# Side-chain swaps in a nanobody directed at kyphoscoliosis peptidase

Target, kyphoscoliosis peptidase from Plakobranchus ocellatus (possibly a single domain): MQRSQEDLEEQVKVSYGDFCELRSLKHPPQAVKELFLALLLLLGEPVHKATDWRRRLRLLKTSKRDGVLQRMVELNVRHIDLGTALKAKDALKPFTVEIMRNVSAAAASFFLWACAMIEAVELQAADGK

Starting nanobody (VHH): EVQLLESGGGLVQPGGSLRLSCAASGRTSSIFLMAWFRQAPGKERELVSEIYSSGRIYYADSVKGRFTISRDNSKNTLYLQMNSLKPEDTAVYYCNAAANRRGSIYYYWGQGTLVTVSS

Folding the sequences together gives this model.
């Protein structure tokens, strides 16, 4: 268990403890709220059924500590709808990696991961015209 | 350690204006975000507006176009200019600062200033 989690953390460049800290914020900055919205969209969660921070956090149920990290590592961009990726892109558009880095290292890492996934979906859509 | 002190609240008629101030003191160098929240009686505290150290600004939909957040870095002071005030803007307004210290996020709150919009 411990070795598997360390491997997942290295692949996505995010500590699970840091992820949990962001999730525990009672009054998260808008940058964190939009970051988690983009994460949920890319993971295929039904965000339209959860319009506030607390309800959206429940969509990220983790019966194990590495559940969300495992899902990020295993994400297949070929299965992500372009429209969904563009919604995630729109959520992140007001922010930069520098803004996210000032929030935390974990926020910056999630941001870069999400941007990479969105770009991969966009490239795949362009390639398959 | 950061201390925040709000001022500028009061009673105004609908359509009126107020300018809130929040003086920040102490160890302010690690602050990445300052914000205004408000809490109406019987309601949860809600975000009104925030400003990042980069200059990026966010407004809640309910105040967009009526309220303006700004910061004077030379005085370590955050402002909220509130125009076209409505009775639904009645609340205690709180100044908030967020800082990152060694990877942990710390929040600091002022004591609040009351704004009442009533005829």
């Amino acid at each position: 268990m411990q070795r598997s989690q360390e491997d997942l953390e290295e692949q996505v460049k995010v500590s699970y403890g840091d992820f949990c800290e962001l999730r525990s914020l009672k009054h998260p900055p808008q940058a964190v709220k939009e970051l988690f919205l983009a994460l949920l969209l890319l993971l295929g969660e039904p965000v339209h059924k959860a319009t506030d921070w607390r309800r959206r956090l429940r969509l990220l149920k983790t019966s194990k500590r590495d559940g969300v990290l495992q899902r990020m590592v295993e994400l297949n961009v070929r299965h992500i709808d372009l429209g969904t990726a563009l919604k995630a892109k729109d959520a992140l558009k007001p922010f930069t990696v520098e803004i996210m880095r000032n929030v935390s290292a974990a926020a910056a890492s999630f941001f870069l991961w999400a941007c990479a996934m969105i770009e991969a979906v966009e490239l795949q859509a362009a390639d398959g015209k | 350690e950061v201390q925040l002190l709000e001022s500028g609240g009061g009673l105004v008629q609908p359509g009126g204006s107020l300018r809130l101030s929040c003086a920040a003191s102490g160890r302010t160098s690690s602050i990445f975000l300052m914000a205004w929240f408000r809490q109406a009686p019987g309601k949860e505290r809600e975000l009104v507006s925030e400003i990042y150290s980069s200059g990026r600004i966010y407004y809640a939909d309910s105040v967009k176009g009526r309220f303006t957040i700004s910061r004077d870095n030379s005085k370590n002071t955050l402002y909220l200019q509130m125009n076209s005030l409505k009775p639904e803007d009645t609340a205690v307004y709180y100044c908030n600062a967020a800082a990152n210290r060694r990877g942990s996020i710390y929040y600091y709150w002022g004591q609040g200033t009351l704004v009442t919009v009533s005829s």

The site comprised target residues L25 and H27–A31, which run from a loop into a helix, a second loop-to-helix stretch between P94 and V103, and the helical R54. In the starting model, the nanobody's CDR1 met target P29, N102 and V103, while CDR2 covered target P29–A31, P94, F95 and I99. CDR3 reached target E21, L25, H27 and V103. In the framework, F37, R45 and W109 lay against target H27, and E44 formed a salt bridge with target R54.

Residues belong to the nanobody unless marked as the target's, and numbering is sequential along each chain rather than by an antibody scheme. Every structure and binding outcome described here was predicted by computation, not measured.

## CDR1, CDR2 and the target's P29–A31 segment

The mutant Y52N/R56D/I105M was predicted to bind far worse than the starting design. Y52 had rested against target P29, A31, F95 and I99 and hydrogen-bonded to the backbone of target Q30 and A31. R56 had contacted target P94 and I99, while I105 had touched target L25 and made a backbone hydrogen bond to target E21. The mutant could not be placed reliably on the target. Removing the aromatic ring at position 52 was a plausible cause, but the three swaps were not separated.

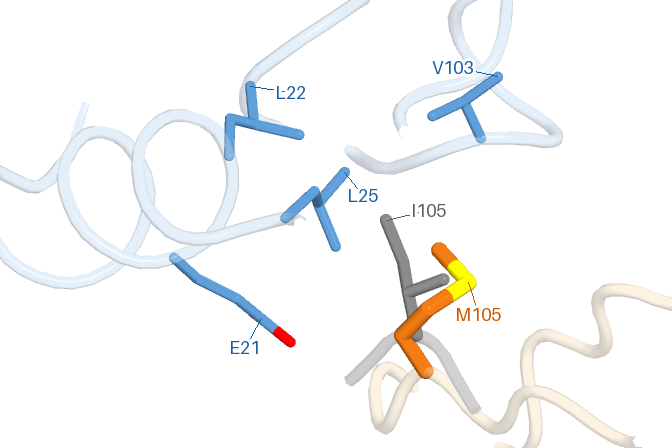
I105M overlaid on the earlier design's pose, with the old side chain in gray, the new one in orange and target E21, L22, L25 and V103 in blue. In every panel, a dashed line is a polar contact in that particular model; the text goes by what most predictions agree on, which may be fewer bonds.

L33I alone produced a large predicted loss relative to the start. L33, in CDR1, had leaned on target P29, and with isoleucine no dependable binding mode emerged. Isoleucine has the same size as leucine but branches nearer the backbone, which may have fitted poorly among the starting neighbours.

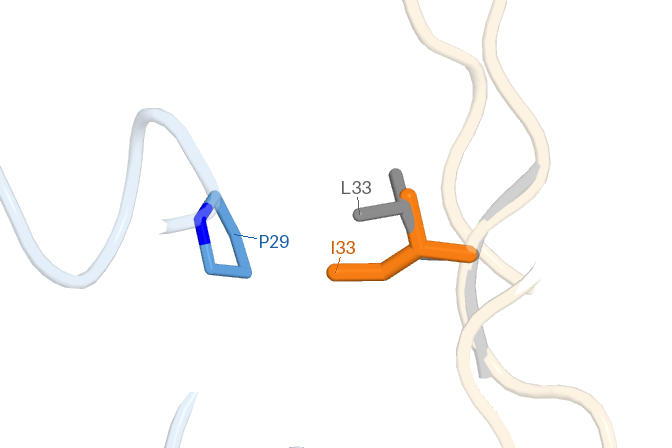
L33I beside target P29, superimposed on the earlier design's pose.

Y52V/Y58L/G103H greatly underperformed the starting design in silico. Along with Y52, it replaced Y58, which had lain against target Q30, and the CDR3 residue G103, which had grazed target E21. The modelled complex was too uncertain to show new contacts. Valine lacks both the reach and the hydroxyl of tyrosine, although losing the ring at 58 or the flexible glycine could also have mattered.

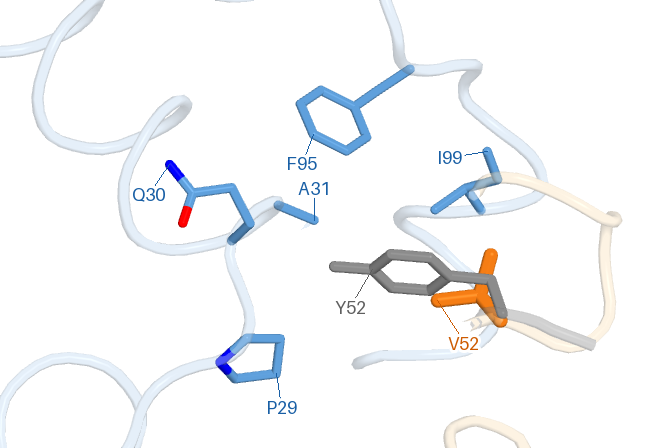
Y52V on the earlier design's pose, with target P29, Q30, A31, F95 and I99.

## CDR3 and target L25, H27 and V103

L33I/A98L/I105L was predicted to bind better than the start and became the best design so far. I33 kept the contact with target P29, and L98 joined it there, whereas A98 had made no steady contact. L105 touched both target L25 and V103, but lacked the earlier backbone hydrogen bond to target E21. N100 moved its hydrogen bond from the backbone of target V103 to that of target N102 and settled against that residue. Y52 lost contact with target P29, as did R56 with target I99.

Fuller coverage of nonpolar target side chains may explain the predicted gain. Because L33I had fared badly alone, its effect apparently depended on the accompanying swaps.

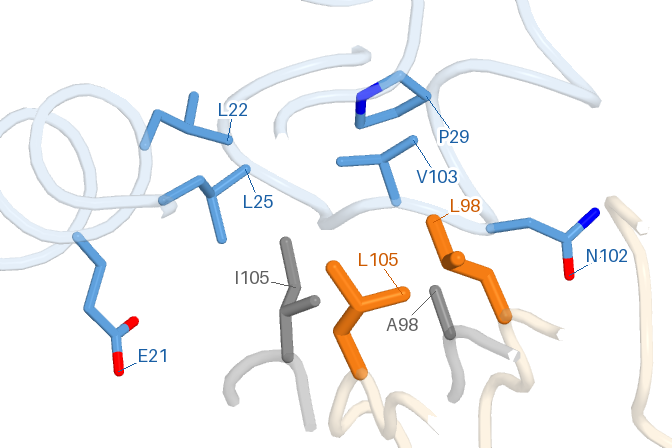
I105L and A98L with target E21, L22, L25, P29, N102 and V103.

In this new background, L105Y was predicted to diminish binding sharply. Leucine had bridged target L25 and V103, whereas the tyrosine mutant had no well-defined position on the target. A larger, rigid ring with a polar tip may not have fitted between those aliphatic side chains.

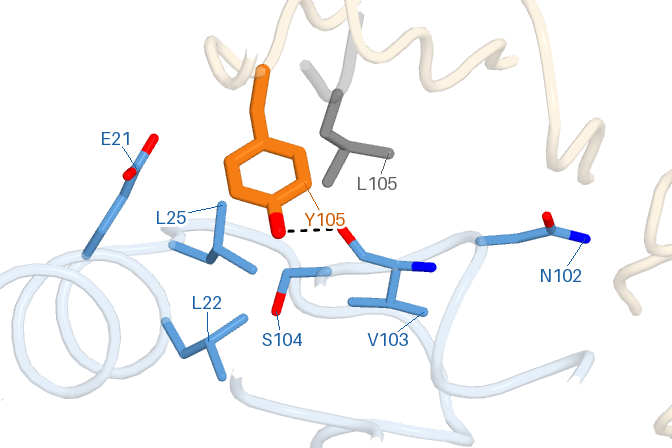
L105Y with target E21, L22, L25, N102, V103 and S104.

Y58R/Y107E brought a large predicted loss against the best design so far. Y58 had covered target Q30, and Y107 had lain against target L25 and H27 while hydrogen-bonding to the latter's backbone. No trustworthy arrangement was obtained for the mutant. Both swaps exchanged an aromatic surface for a charge, and either could have contributed.

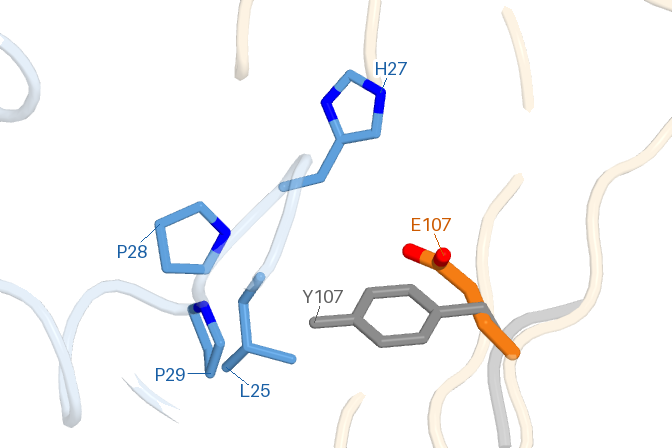
Y107E overlaid on the earlier design's pose, with target L25, H27, P28 and P29.

## Aromatic and aliphatic contacts across the three CDRs

Y52L/S54T was predicted to be very harmful. In the best design so far, Y52 touched target A31, F95 and I99 and hydrogen-bonded to the backbone of target A31, while S54 only brushed target I99. The mutant's placement was uncertain. Leucine is hydrophobic but cannot make that hydrogen bond, suggesting that nonpolar bulk was insufficient at position 52, although S54T may have shared the responsibility.

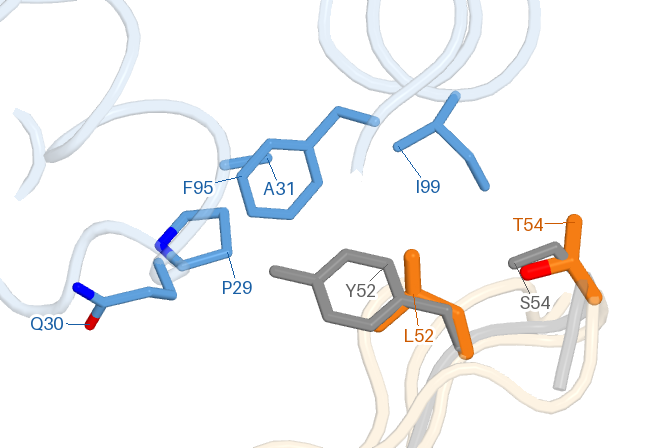
Y52L and S54T on the earlier design's pose, with target P29, Q30, A31, F95 and I99.

F32T/Y52V/Y58S underperformed the best design so far by a wide margin in silico. It removed the rings that had met target N102 and V103 (F32), target A31, F95 and I99 (Y52), and target Q30 (Y58). No reliable complex was modelled, probably because the small replacements left too little complementary surface.

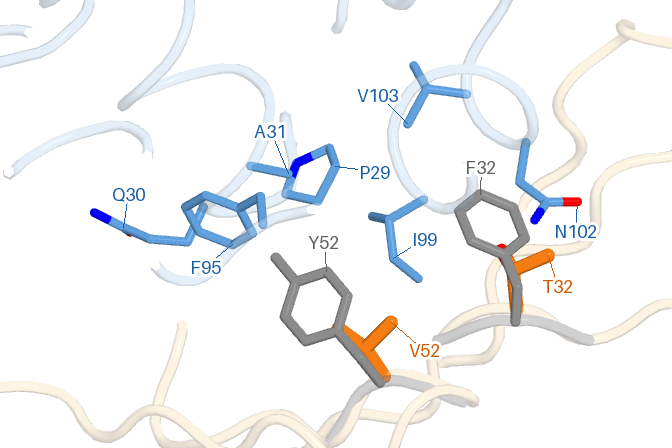
Y52V and F32T superimposed on the earlier design's pose, with target P29, Q30, A31, F95, I99, N102 and V103.

On its own, Y107E was predicted to bind far worse than the best design so far. Glutamate kept only a glancing contact with target H27, losing the hydrogen bond to its backbone and the contact with target L25. This swap was thus sufficient for a large predicted loss without Y58R. A carboxylate presumably could not replace the ring's nonpolar surface or the hydroxyl's ability to donate a hydrogen bond.

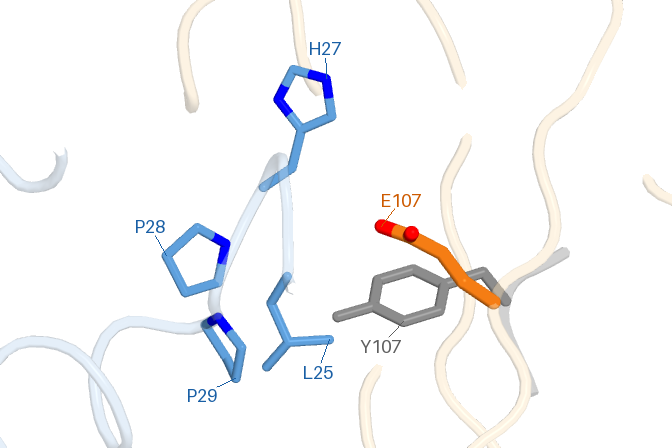
Y107E with target L25, H27, P28 and P29.

L105I, which restored the starting residue, caused a large predicted loss. Isoleucine still reached target L25 and V103. Elsewhere, R45 lost contact with target H27 and N100 no longer rested against target N102, while S54 gained contact with target I99 and N100 bonded to the backbone of target V103. These mixed changes did not explain the size of the effect. The mutant nevertheless indicated that leucine at 105 was important alongside I33 and L98.

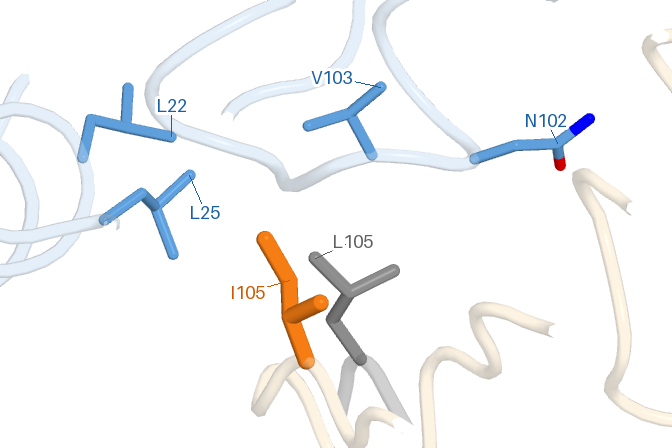
L105I with target L22, L25, N102 and V103.

F32Y/E50H was predicted to diminish binding greatly. F32 had sat against target N102 and V103, and E50, in CDR2, had contacted target Q30 and hydrogen-bonded to its backbone. The mutant could not be positioned with confidence. The added hydroxyl may have been hard to accommodate, or histidine may have failed to replace glutamate as a hydrogen-bond acceptor.

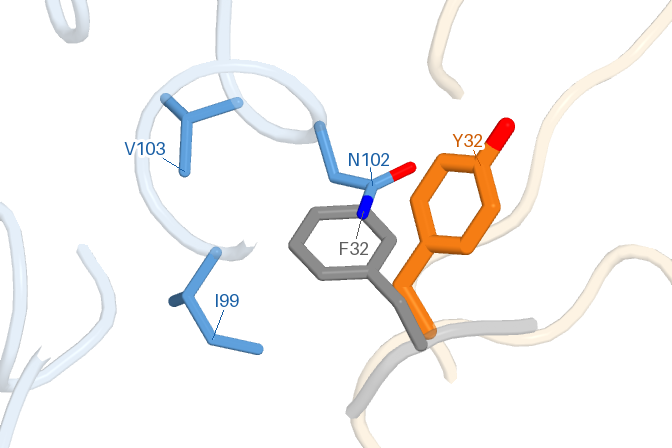
F32Y on the earlier design's pose, with target I99, N102 and V103.

F32S/Y58E underperformed the best design so far in silico. S32 only skimmed target N102 and V103, whereas E58 preserved the contact with target Q30. N100 lost its interactions with target N102, and Y52 parted from target F95. In exchange, E50 met target P29, S53 hydrogen-bonded to target N102, and R56 reached target F95. The pattern pointed to the missing phenyl ring at 32, though neither swap was isolated.

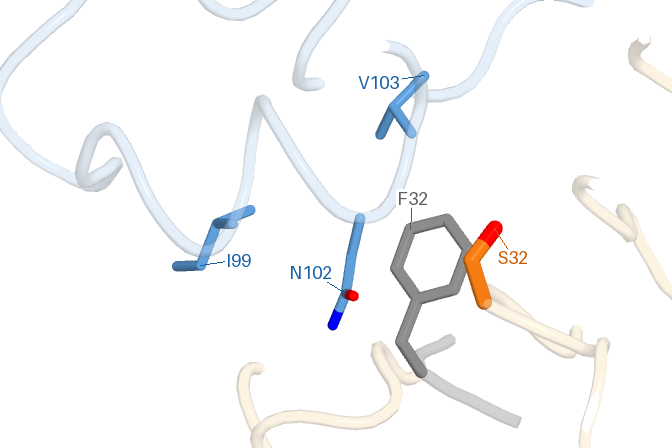
F32S with target I99, N102 and V103.

## CDR2, CDR3 and the edges of the site

S54N/R102G was predicted to boost binding and was carried forward as the best design so far. Where serine had brushed only target I99, the longer asparagine made light contact with target P94, T96 and I99. E50 also gained contact with target P29. Position 102, in CDR3, had no steady target contact as either arginine or glycine, so the contacts offered only a modest explanation, centred on position 54.

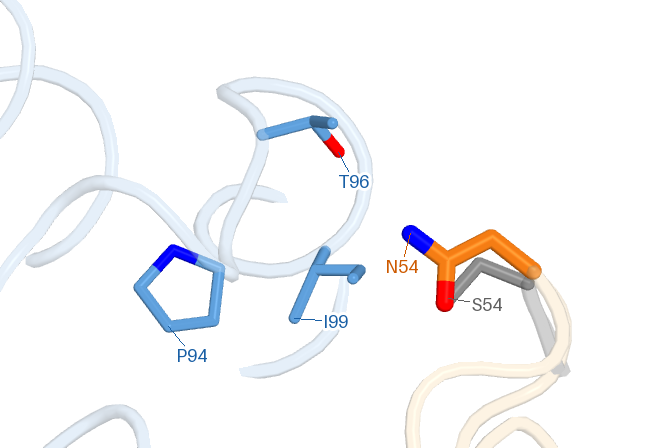
S54N with target P94, T96 and I99.

The reversal G102R was predicted to be harmless, with no appreciable gain or loss, and G102 was retained. Neither residue engaged the target steadily. Since this mutant kept N54 and performed about as well, the preceding predicted gain was probably due to S54N.

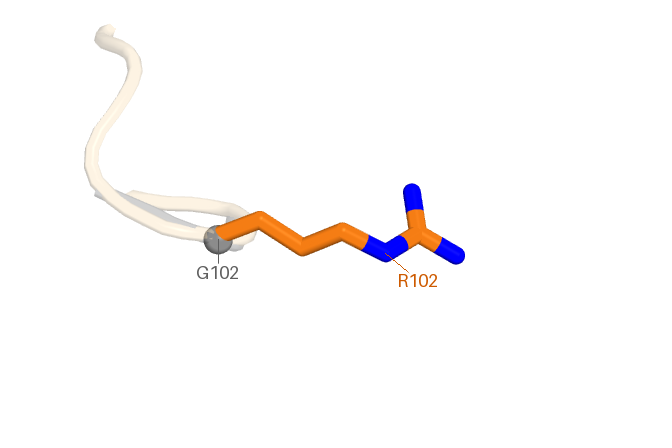
G102R, with no target residue near enough to be drawn.

R56Y outperformed the best design so far in silico and replaced it. Arginine had touched target P94, whereas tyrosine covered both target P94 and F95. Nearby, N54 gained a hydrogen bond to the backbone of target P94 and firmer contact with target I99. Aromatic rings pair well with proline and phenylalanine, and this one may also have steadied CDR2 against the target loop.

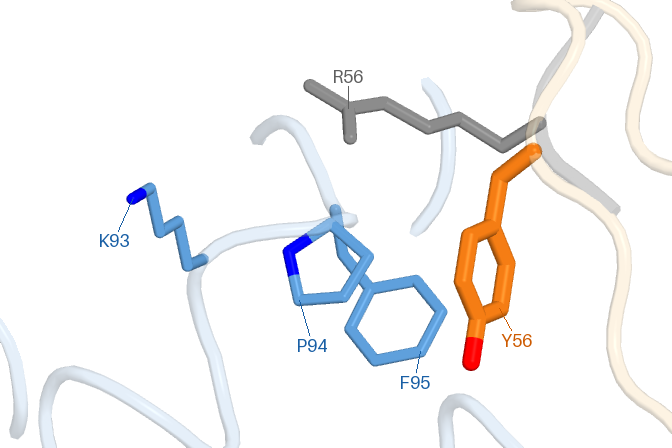
R56Y with target K93, P94 and F95.

S53P/Y107H left predicted binding essentially unchanged and was not adopted. P53 rested against target I99, which serine had scarcely reached. H107 kept only faint contact with target L25 and H27 and lost the hydrogen bond to the target backbone. A benefit at 53 may have offset a cost at 107, or the aromatic, mostly neutral histidine may simply have been better tolerated than glutamate.

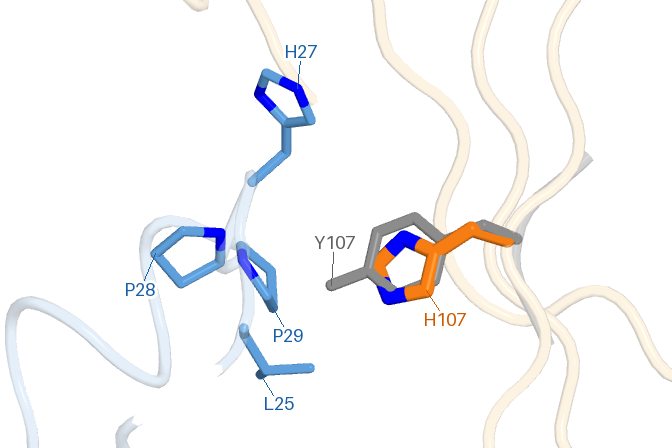
Y107H with target L25, H27, P28 and P29.

## The whole interface

The best design overall carried L33I/S54N/R56Y/A98L/R102G/I105L. It was predicted to bind far better than the start, and its interface was modelled with confidence.

Final nanobody: EVQLLESGGGLVQPGGSLRLSCAASGRTSSIFIMAWFRQAPGKERELVSEIYSNGYIYYADSVKGRFTISRDNSKNTLYLQMNSLKPEDTAVYYCNALANRGGSLYYYWGQGTLVTVSS

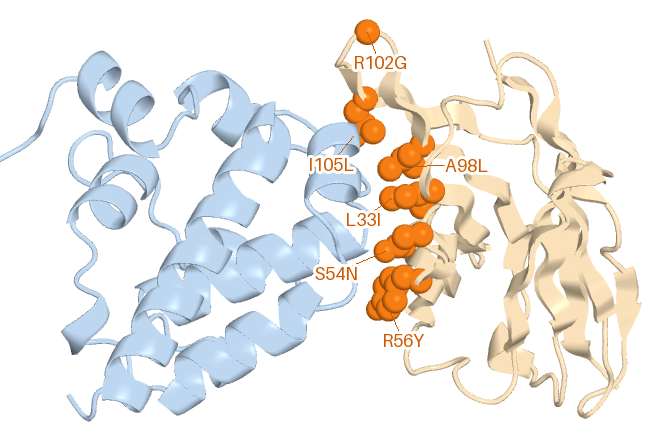
The final complex, with the target in pale blue, the nanobody in pale orange and side chains that differ from the start as orange spheres.

The predictions favored a binder that covered the target's nonpolar side chains and hydrogen-bonded to its backbone. Aromatic residues carried much of the interface: F32 at target N102 and V103, Y52 at target A31, F95 and I99, Y56 at target P94 and F95, and Y107 at target L25 and H27. Aliphatic residues worked as a set, with I33 and L98 at target P29 and leucine specifically at 105, between target L25 and V103. E50, Y52, N54, N100 and Y107 supplied the hydrogen bonds to the target backbone. Y58 at target Q30 was never varied alone, and the framework contacts with target H27 and R54 were not varied at all. Position 102 accepted glycine or arginine.

The predictions disfavored glutamate at 107, isoleucine or tyrosine at 105, and L33I without its CDR3 partners. They also argued against smaller residues at 52 and replacement of F32 or E50, although that evidence came only from combined swaps.